# Tuning a minibinder against an Acrocarpospora SCP domain

The target is an SCP domain-containing protein from Acrocarpospora. Its site combines an exposed strand, neighboring polar helix residues and loops bearing aromatic side chains.

Target sequence: MRFVATSALLAVGLMPAVAQASVEPPPGLKDQTLASANSNRAKYGARPLAWSDALYPAADQWARGCRFQHPRTAGRYGESLFATYGATSATAALTDAFKSWMSEASSYNYNNPGFSGATGNFTQVVWKSTTKLAIAVAQCPAGSIFPFASYFVVARYSPPGNVTGQFPQNVGRRVA

Starting binder, 65 residues: MPKFHINNEEEAEFIKKLWEALKKYKGNEEEREKAEREARDFFAANGFSEEEFRELWKDFKEYLR

Modelled complex:
């Protein structure tokens, strides 16, 4: 005999008034993210990414932690980080993040393809077999990443890029 | 702009170590001048232009006051 009859009472009396609310990106973040990523991907012959609702909540949580590091968890995602002080808005910080990541293109050696810390953000942006992206942008207090208040940008890609042995077929030359 | 930014963990660690070291000189004018010389050398060694250094250092000095 199970005392589960009180489970219906328990469920009603203990019904969580606080199911964790879904985390949604601020208005415009999704559209700007996709516009920025996909305009750069087109220049390198990669198909457009779609937004990932699945990746966003954890990326947002990580960004709000305001620690400039990759988490230690083995990810089923690629991750790129960016932080800046002096940006006037989250929108400006996101623009600057893609500019910084794509600036690495000039260091990528197509004659010796592979991972490098100097090019890993570029190669992930343009990684052909990646299909989805989410980006979170957090405002970070003075003394967290910089002595000043800053923006922290966390991008997560699925499937992950930068897979050893797969660079030649996934990182195209500039076509536009 | 020269915007001040980082995009990898090595840069982040350099920035953290720099501003922790500069805090040691807080409140002492002679030590503050020493900190500025060390910061200039550090930023130059890490590829920052003189203009970028001057803009960042102005804000750092206000933080260190």

The binder's short strand pairs with target Ala83 and Tyr85, while its first and third helices cover the target's Phe146–Phe148 loop. All structures and outcomes are computed, with changes in binding read from a structure prediction model's interface score. Each variant is compared with the baseline, the best design so far.

## E9D and F60Y

What follows from shortening an acid in the first helix and adding a hydroxyl in the third? The pair is expected to reduce affinity sharply. Binder Glu9 had hydrogen-bonded to target His70's backbone, and Phe60 had rested on target Pro147 and Phe148. The variant cannot be placed reliably, leaving the cause unresolved.

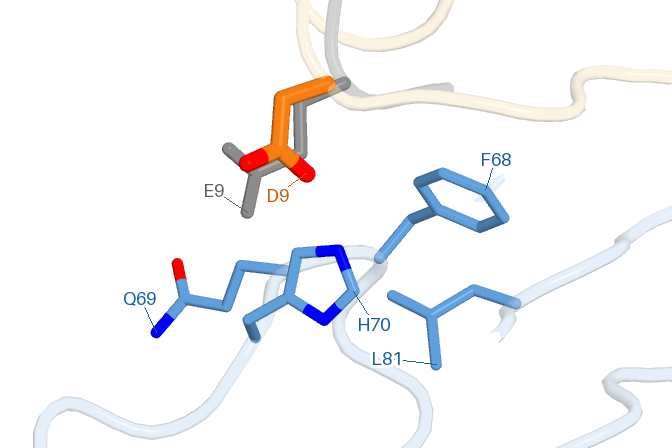
E9D near target Gln69 and His70, with the old side chain gray, the new orange and target residues blue. Dashes in these pictures mark polar contacts in a single prediction; the text counts only contacts that most of the models share.

## N8W, I15L and Y63F

How does a bulkier loop residue fare alongside conservative helix mutations? The variant is far inferior by the score. Binder Asn8 had grazed target Phe68, Ile15 had met Phe146, and Tyr63 had covered Pro147 and Phe148. Without a dependable docked structure, no mutation can be singled out.

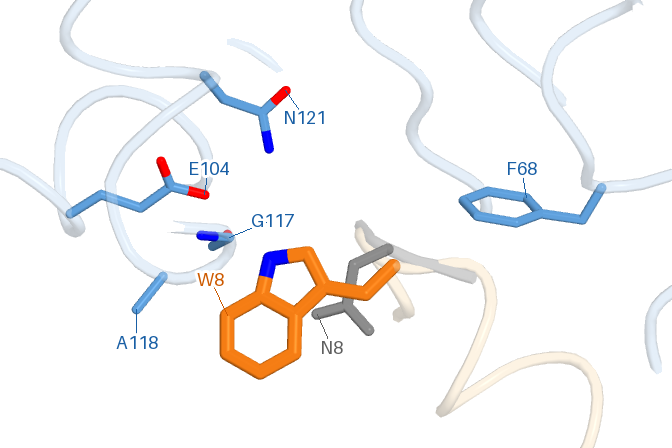
N8W near target Phe68, Glu104 and Asn121.

## F60L

What if leucine replaces this third-helix ring? It is expected to enhance affinity and enters the baseline. Binder Leu60 still contacts target Pro147 and Phe148, although Phe4 loses its backbone pairing with target Tyr85. A smaller hydrophobic group may fit the loop more comfortably.

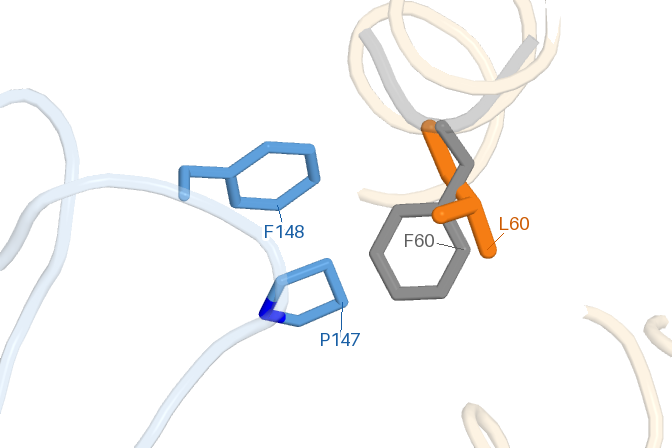
F60L beside target Pro147 and Phe148.

## N7K

What does a positive charge just after the binder's strand do? It is expected to hurt. Lys7 forms a salt bridge with target Glu104 but gives up Asn7's hydrogen bonds to Ser100, Glu104 and Asn121. In this background, the charge pair apparently does not repay that loss.

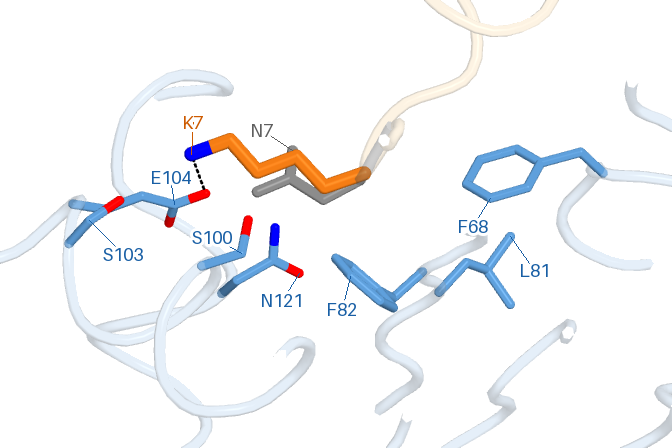
N7K near target Ser100, Glu104 and Asn121.

## W19L and E55I

How do aliphatic replacements in the first and third helices perform? They are superior by the score, and both are kept. Binder Leu19 touches target Pro147 as tryptophan did, and position 55 still only brushes target Tyr85. Binder Phe4 regains its backbone pairing, while Leu56 and Leu60 lose target Phe148. The restored pairing may contribute, but neither mutation is isolated.

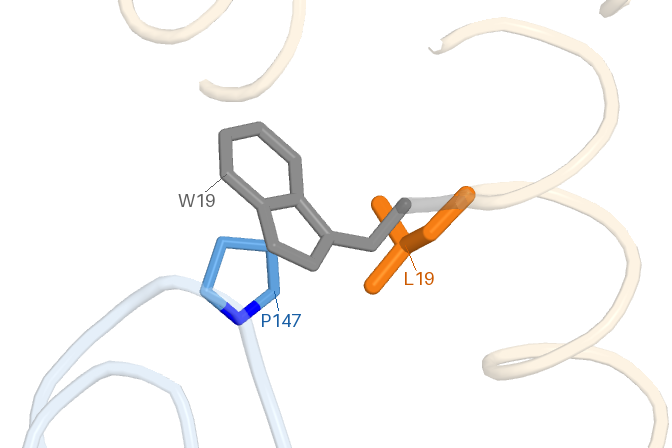
W19L beside target Pro147.

## P2G, H5S and N7K

What happens when Lys7 accompanies smaller residues in and before the strand? The combination is expected to enhance affinity and becomes the baseline. Binder Ser5 retains histidine's contacts and adds a hydrogen bond to target Thr84, while Lys7 again pairs with Glu104. Flexible Gly2 may let binder Met1 make its new contacts with target Tyr85 and Phe148. Since N7K alone scored worse, context seems to matter.

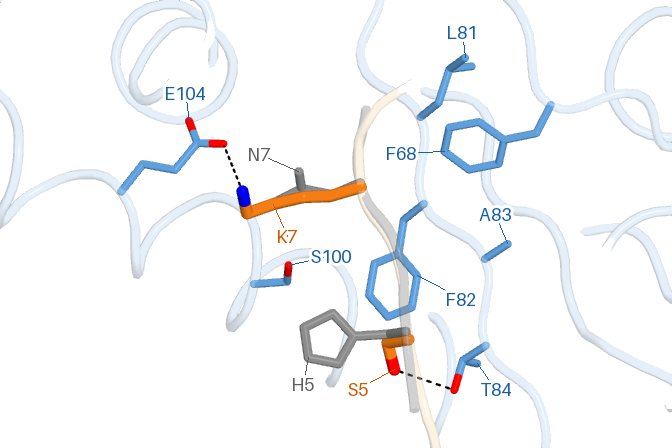
N7K and H5S near target Phe82, Thr84 and Glu104.

## K7Y and E9I

What comes of exchanging these charges for an aromatic and a branched side chain? The exchange is expected to hurt. Binder Tyr7 reaches target Phe82 and Ile9 reaches Phe68, but the salt bridge to Glu104 and the hydrogen bond to His70 disappear. Extra packing seems a poor substitute for these polar links.

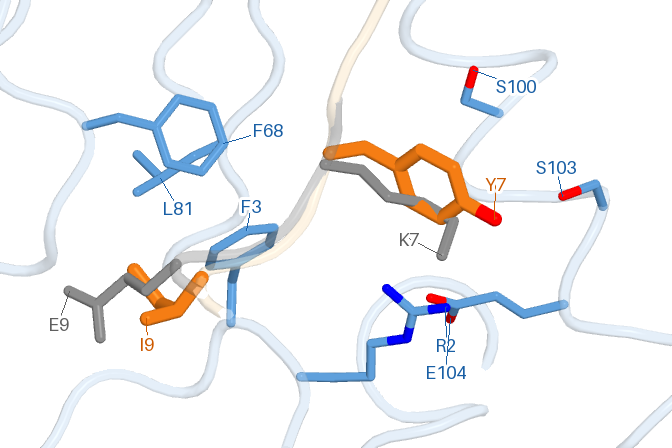
K7Y and E9I near target Phe68, Ser100 and Glu104.

## S5N and L60E

How does an amide in the strand work with an acid in the third helix? The variant is far inferior by the score. Binder Asn5 still hydrogen-bonds to target Thr84, but Glu60 abandons Pro147 and Phe148. A charge probably suits that hydrophobic patch poorly, though S5N may share responsibility.

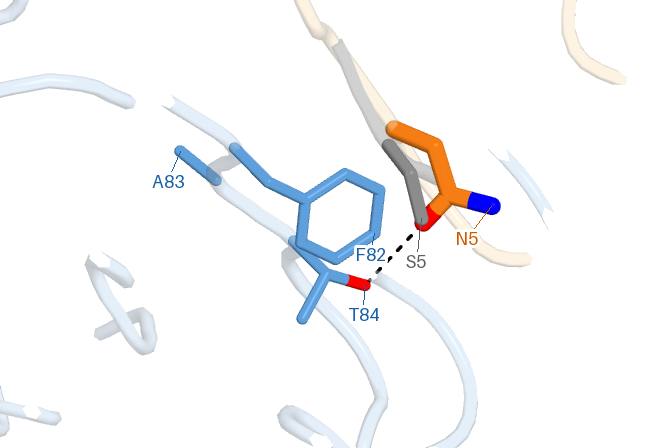
S5N beside target Phe82, Ala83 and Thr84.

## G2D and N8S

What do these loop mutations flanking the strand achieve? They are expected to reduce affinity. Both positions remain at the fringe, but binder Ser5 loses its hydrogen bond to target Thr84. Replacing glycine may restrict the backbone, although the contacts offer little explanation.

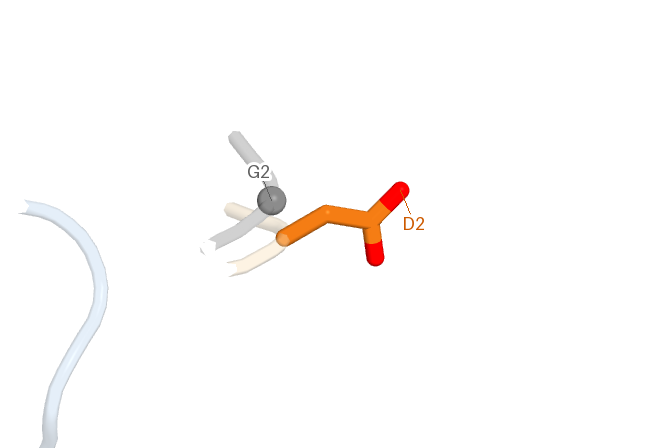
G2D, with no target residue close enough to draw.

## G2D, S5F and D59N

And if Asp2 comes with a ring in the strand and a neutralized third-helix acid? This is expected to hurt badly. Binder Phe5 reaches target Ser100 but cannot hydrogen-bond to Thr84 as serine did. Asn59 preserves aspartate's contacts with target Tyr85 and Phe148. Such modest differences leave the large drop unexplained.

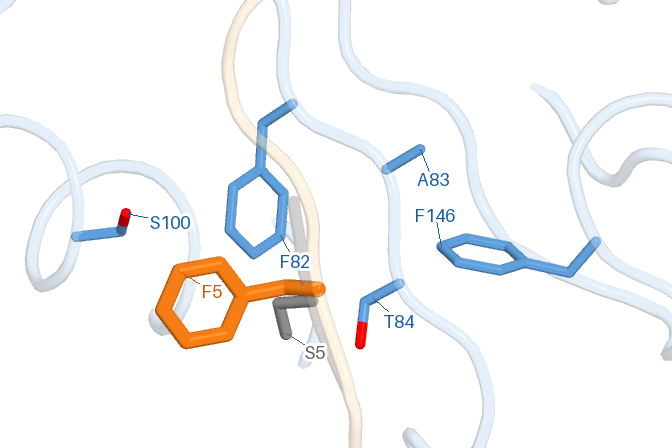
S5F near target Phe82, Thr84 and Ser100.

## I6T and L19M

How does a polar strand residue fare with methionine in the first helix? Affinity is expected to fall steeply. Binder Thr6 keeps the backbone pairing but loses isoleucine's packing against target Ala83, while Met19 adds Gly143 and Phe146. Threonine may be too small and polar for the space between target Phe68 and Phe146.

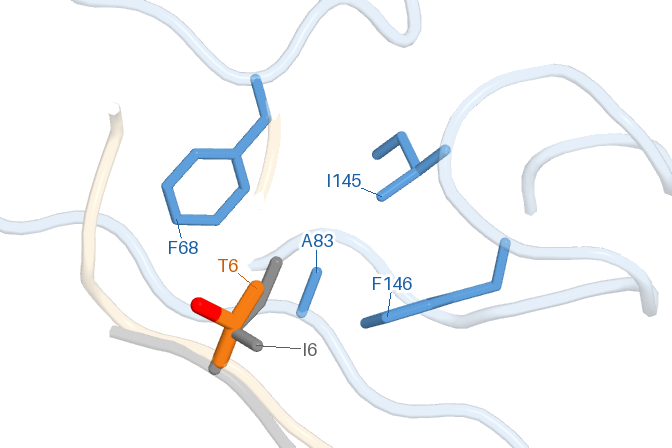
I6T among target Phe68, Ala83 and Phe146.

## M1W, K7I and E9H

What results from changing the N-terminus and these charged positions together? The variant is far inferior by the score and has no trustworthy placement. It replaces binder Met1, which lay on target Tyr85 and Phe148, and the residues bonding to Glu104 and His70. Any of these could matter.

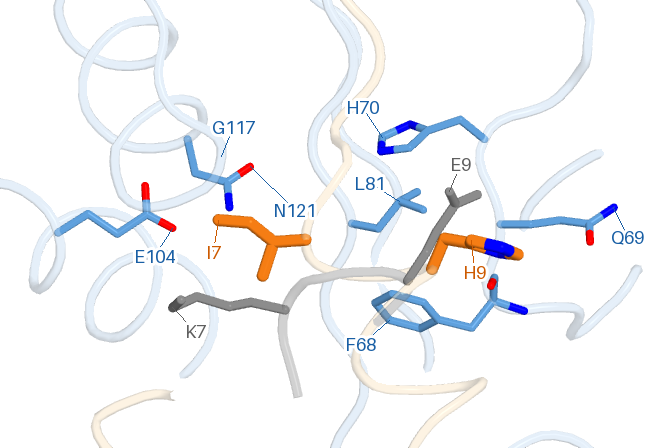
K7I and E9H laid onto the earlier design's pose, near target His70 and Glu104.

## S5F, I6Y and L19F

What do aromatic rings do in the strand and first helix? Together they are expected to reduce affinity greatly. Binder Tyr6 adds a hydrogen bond to target Ile145's backbone, Phe19 gains Phe146, and Phe5 again trades the Thr84 hydrogen bond for contact with Ser100. Crowding might outweigh the added contacts.

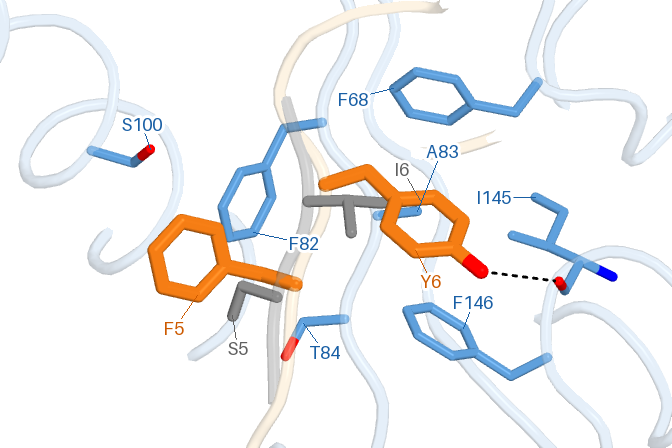
I6Y and S5F near target Phe68, Phe82, Ile145 and Phe146.

## A35L, F48Y and L64V

What is the effect of mutating the second helix, a loop and the third helix's end? These mutations are expected to help, and all join the baseline. None touches the target steadily, before or after, and binder Phe4 loses target Phe146 while Ser5 loses its Thr84 hydrogen bond. The contacts do not explain the gain, which might reflect the binder's own packing.

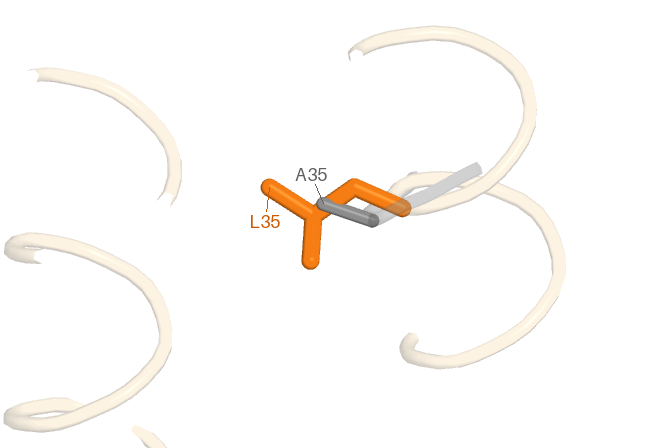
A35L, with no target residue near enough to show.

## S5F, R32I and Y63A

How does Phe5 fare with a second-helix mutation and a trimmed third-helix ring? The variant is about level by the score, so the baseline stands. Binder Phe5 adds target Ser100, Ile32 stays clear of the interface, and Ala63 still meets target Pro147 and Phe148. Phe5 therefore seems tolerable here, and Tyr63's ring may be dispensable.

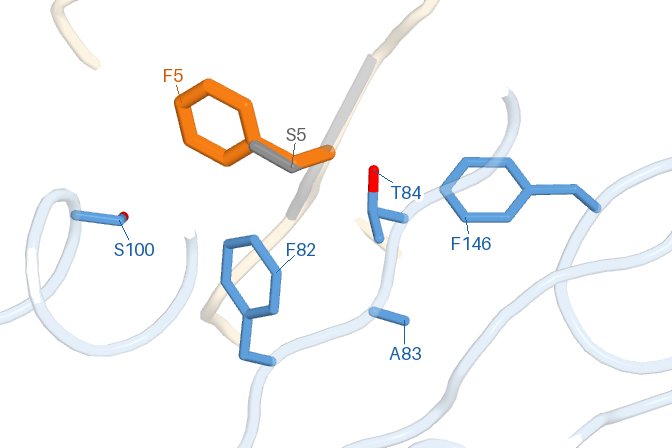
S5F beside target Phe82, Thr84 and Ser100.

## K3T, F4L and E9A

What follows from shrinking side chains in and around the strand? This is expected to hurt severely. Binder Leu4 maintains phenylalanine's pairing with target Tyr85, but Thr3 loses the salt bridge to Asp96 and Ala9 loses Gln69 and His70. Removing polar anchors at both ends of the strand is a plausible cause.

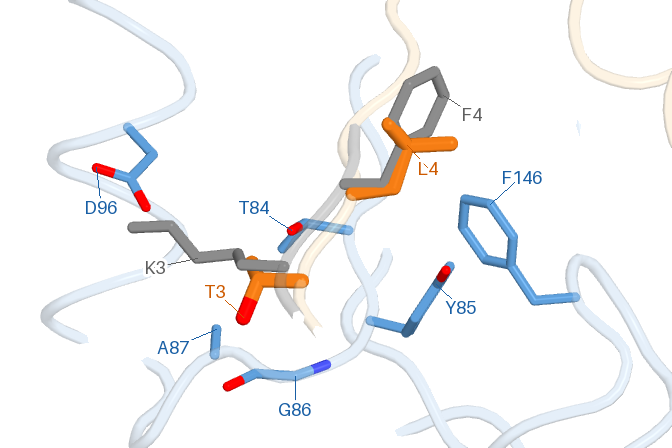
F4L and K3T near target Tyr85 and Asp96.

## S5V, I6M and L19V

How does this set of nonpolar replacements compare? It is inferior by the score. Binder Val5 keeps serine's contacts, but Met6 no longer packs against target Ala83 and Val19 scarcely reaches Pro147. A looser hydrophobic fit may be responsible.

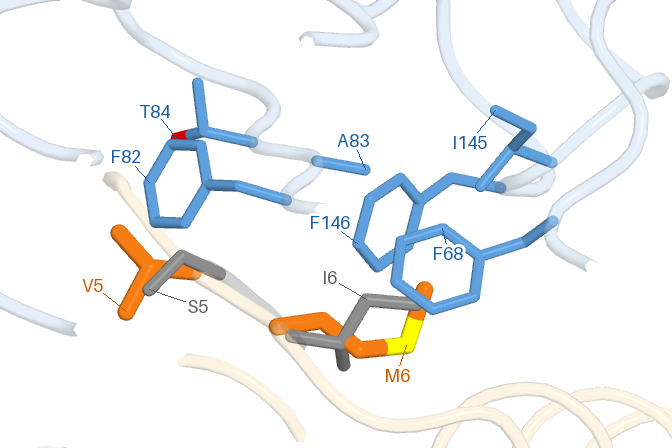
I6M and S5V near target Phe68, Phe82, Ala83 and Phe146.

## K23R and I55T

What do these mutations in the first and third helices change? Affinity is expected to stay about the same, and neither is adopted. Binder position 23 remains off the interface and position 55 still skims target Tyr85, consistent with peripheral roles.

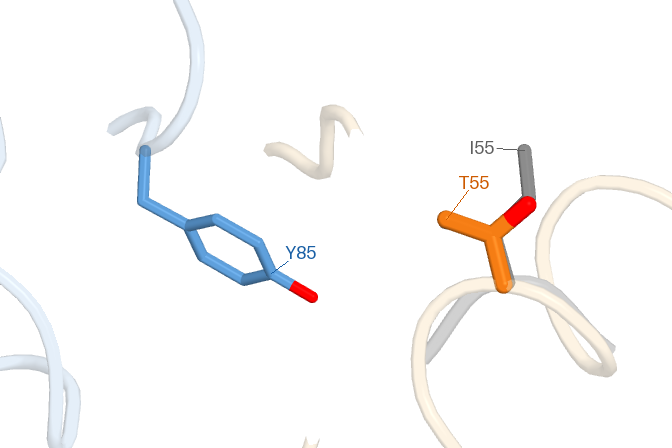
I55T beside target Tyr85.

## What this target wants

The best design carries P2G, H5S, N7K, W19L, A35L, F48Y, E55I, F60L and L64V. It is far superior to the start by the score, with a confidently predicted interface.

Final binder: MGKFSIKNEEEAEFIKKLLEALKKYKGNEEEREKLEREARDFFAANGYSEEEFRILWKDLKEYVR

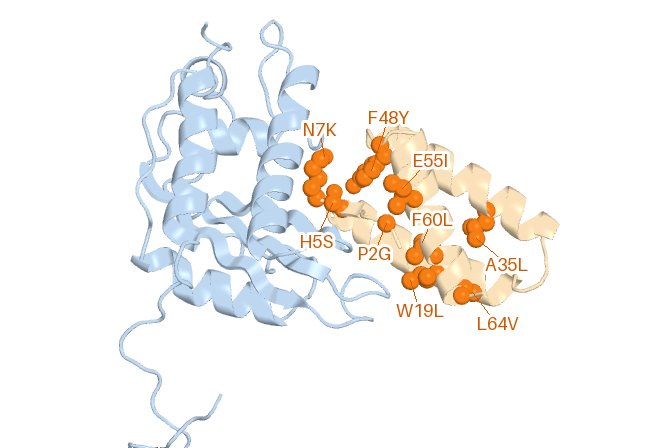
The final complex, with the target pale blue, the binder pale orange and mutated side chains as orange spheres.

The predictions favor a strand that pairs with target Ala83 and Tyr85 through binder Ile6 and Phe4, with isoleucine packed against target Phe68 and Phe146. Polar anchors flank it: binder Lys3 to target Asp96, Glu9 to His70 and, in the context of Gly2 and Ser5, Lys7 to Glu104.

Over the target's Phe146–Phe148 loop, they favor medium-sized hydrophobic residues such as binder Ile15, Leu19 and Leu60, with Met1 and Asp59 meeting target Tyr85 and Phe148. Binder positions 5, 55 and 63 appear more permissive.

They argue against replacing Ile6 or Glu9, removing Lys3's charge, or putting an acid at position 2 or 60, although these warnings all come from combined mutations. Of the two mutations tested alone, the predicted gain comes from F60L, a smaller hydrophobic side chain against the loop.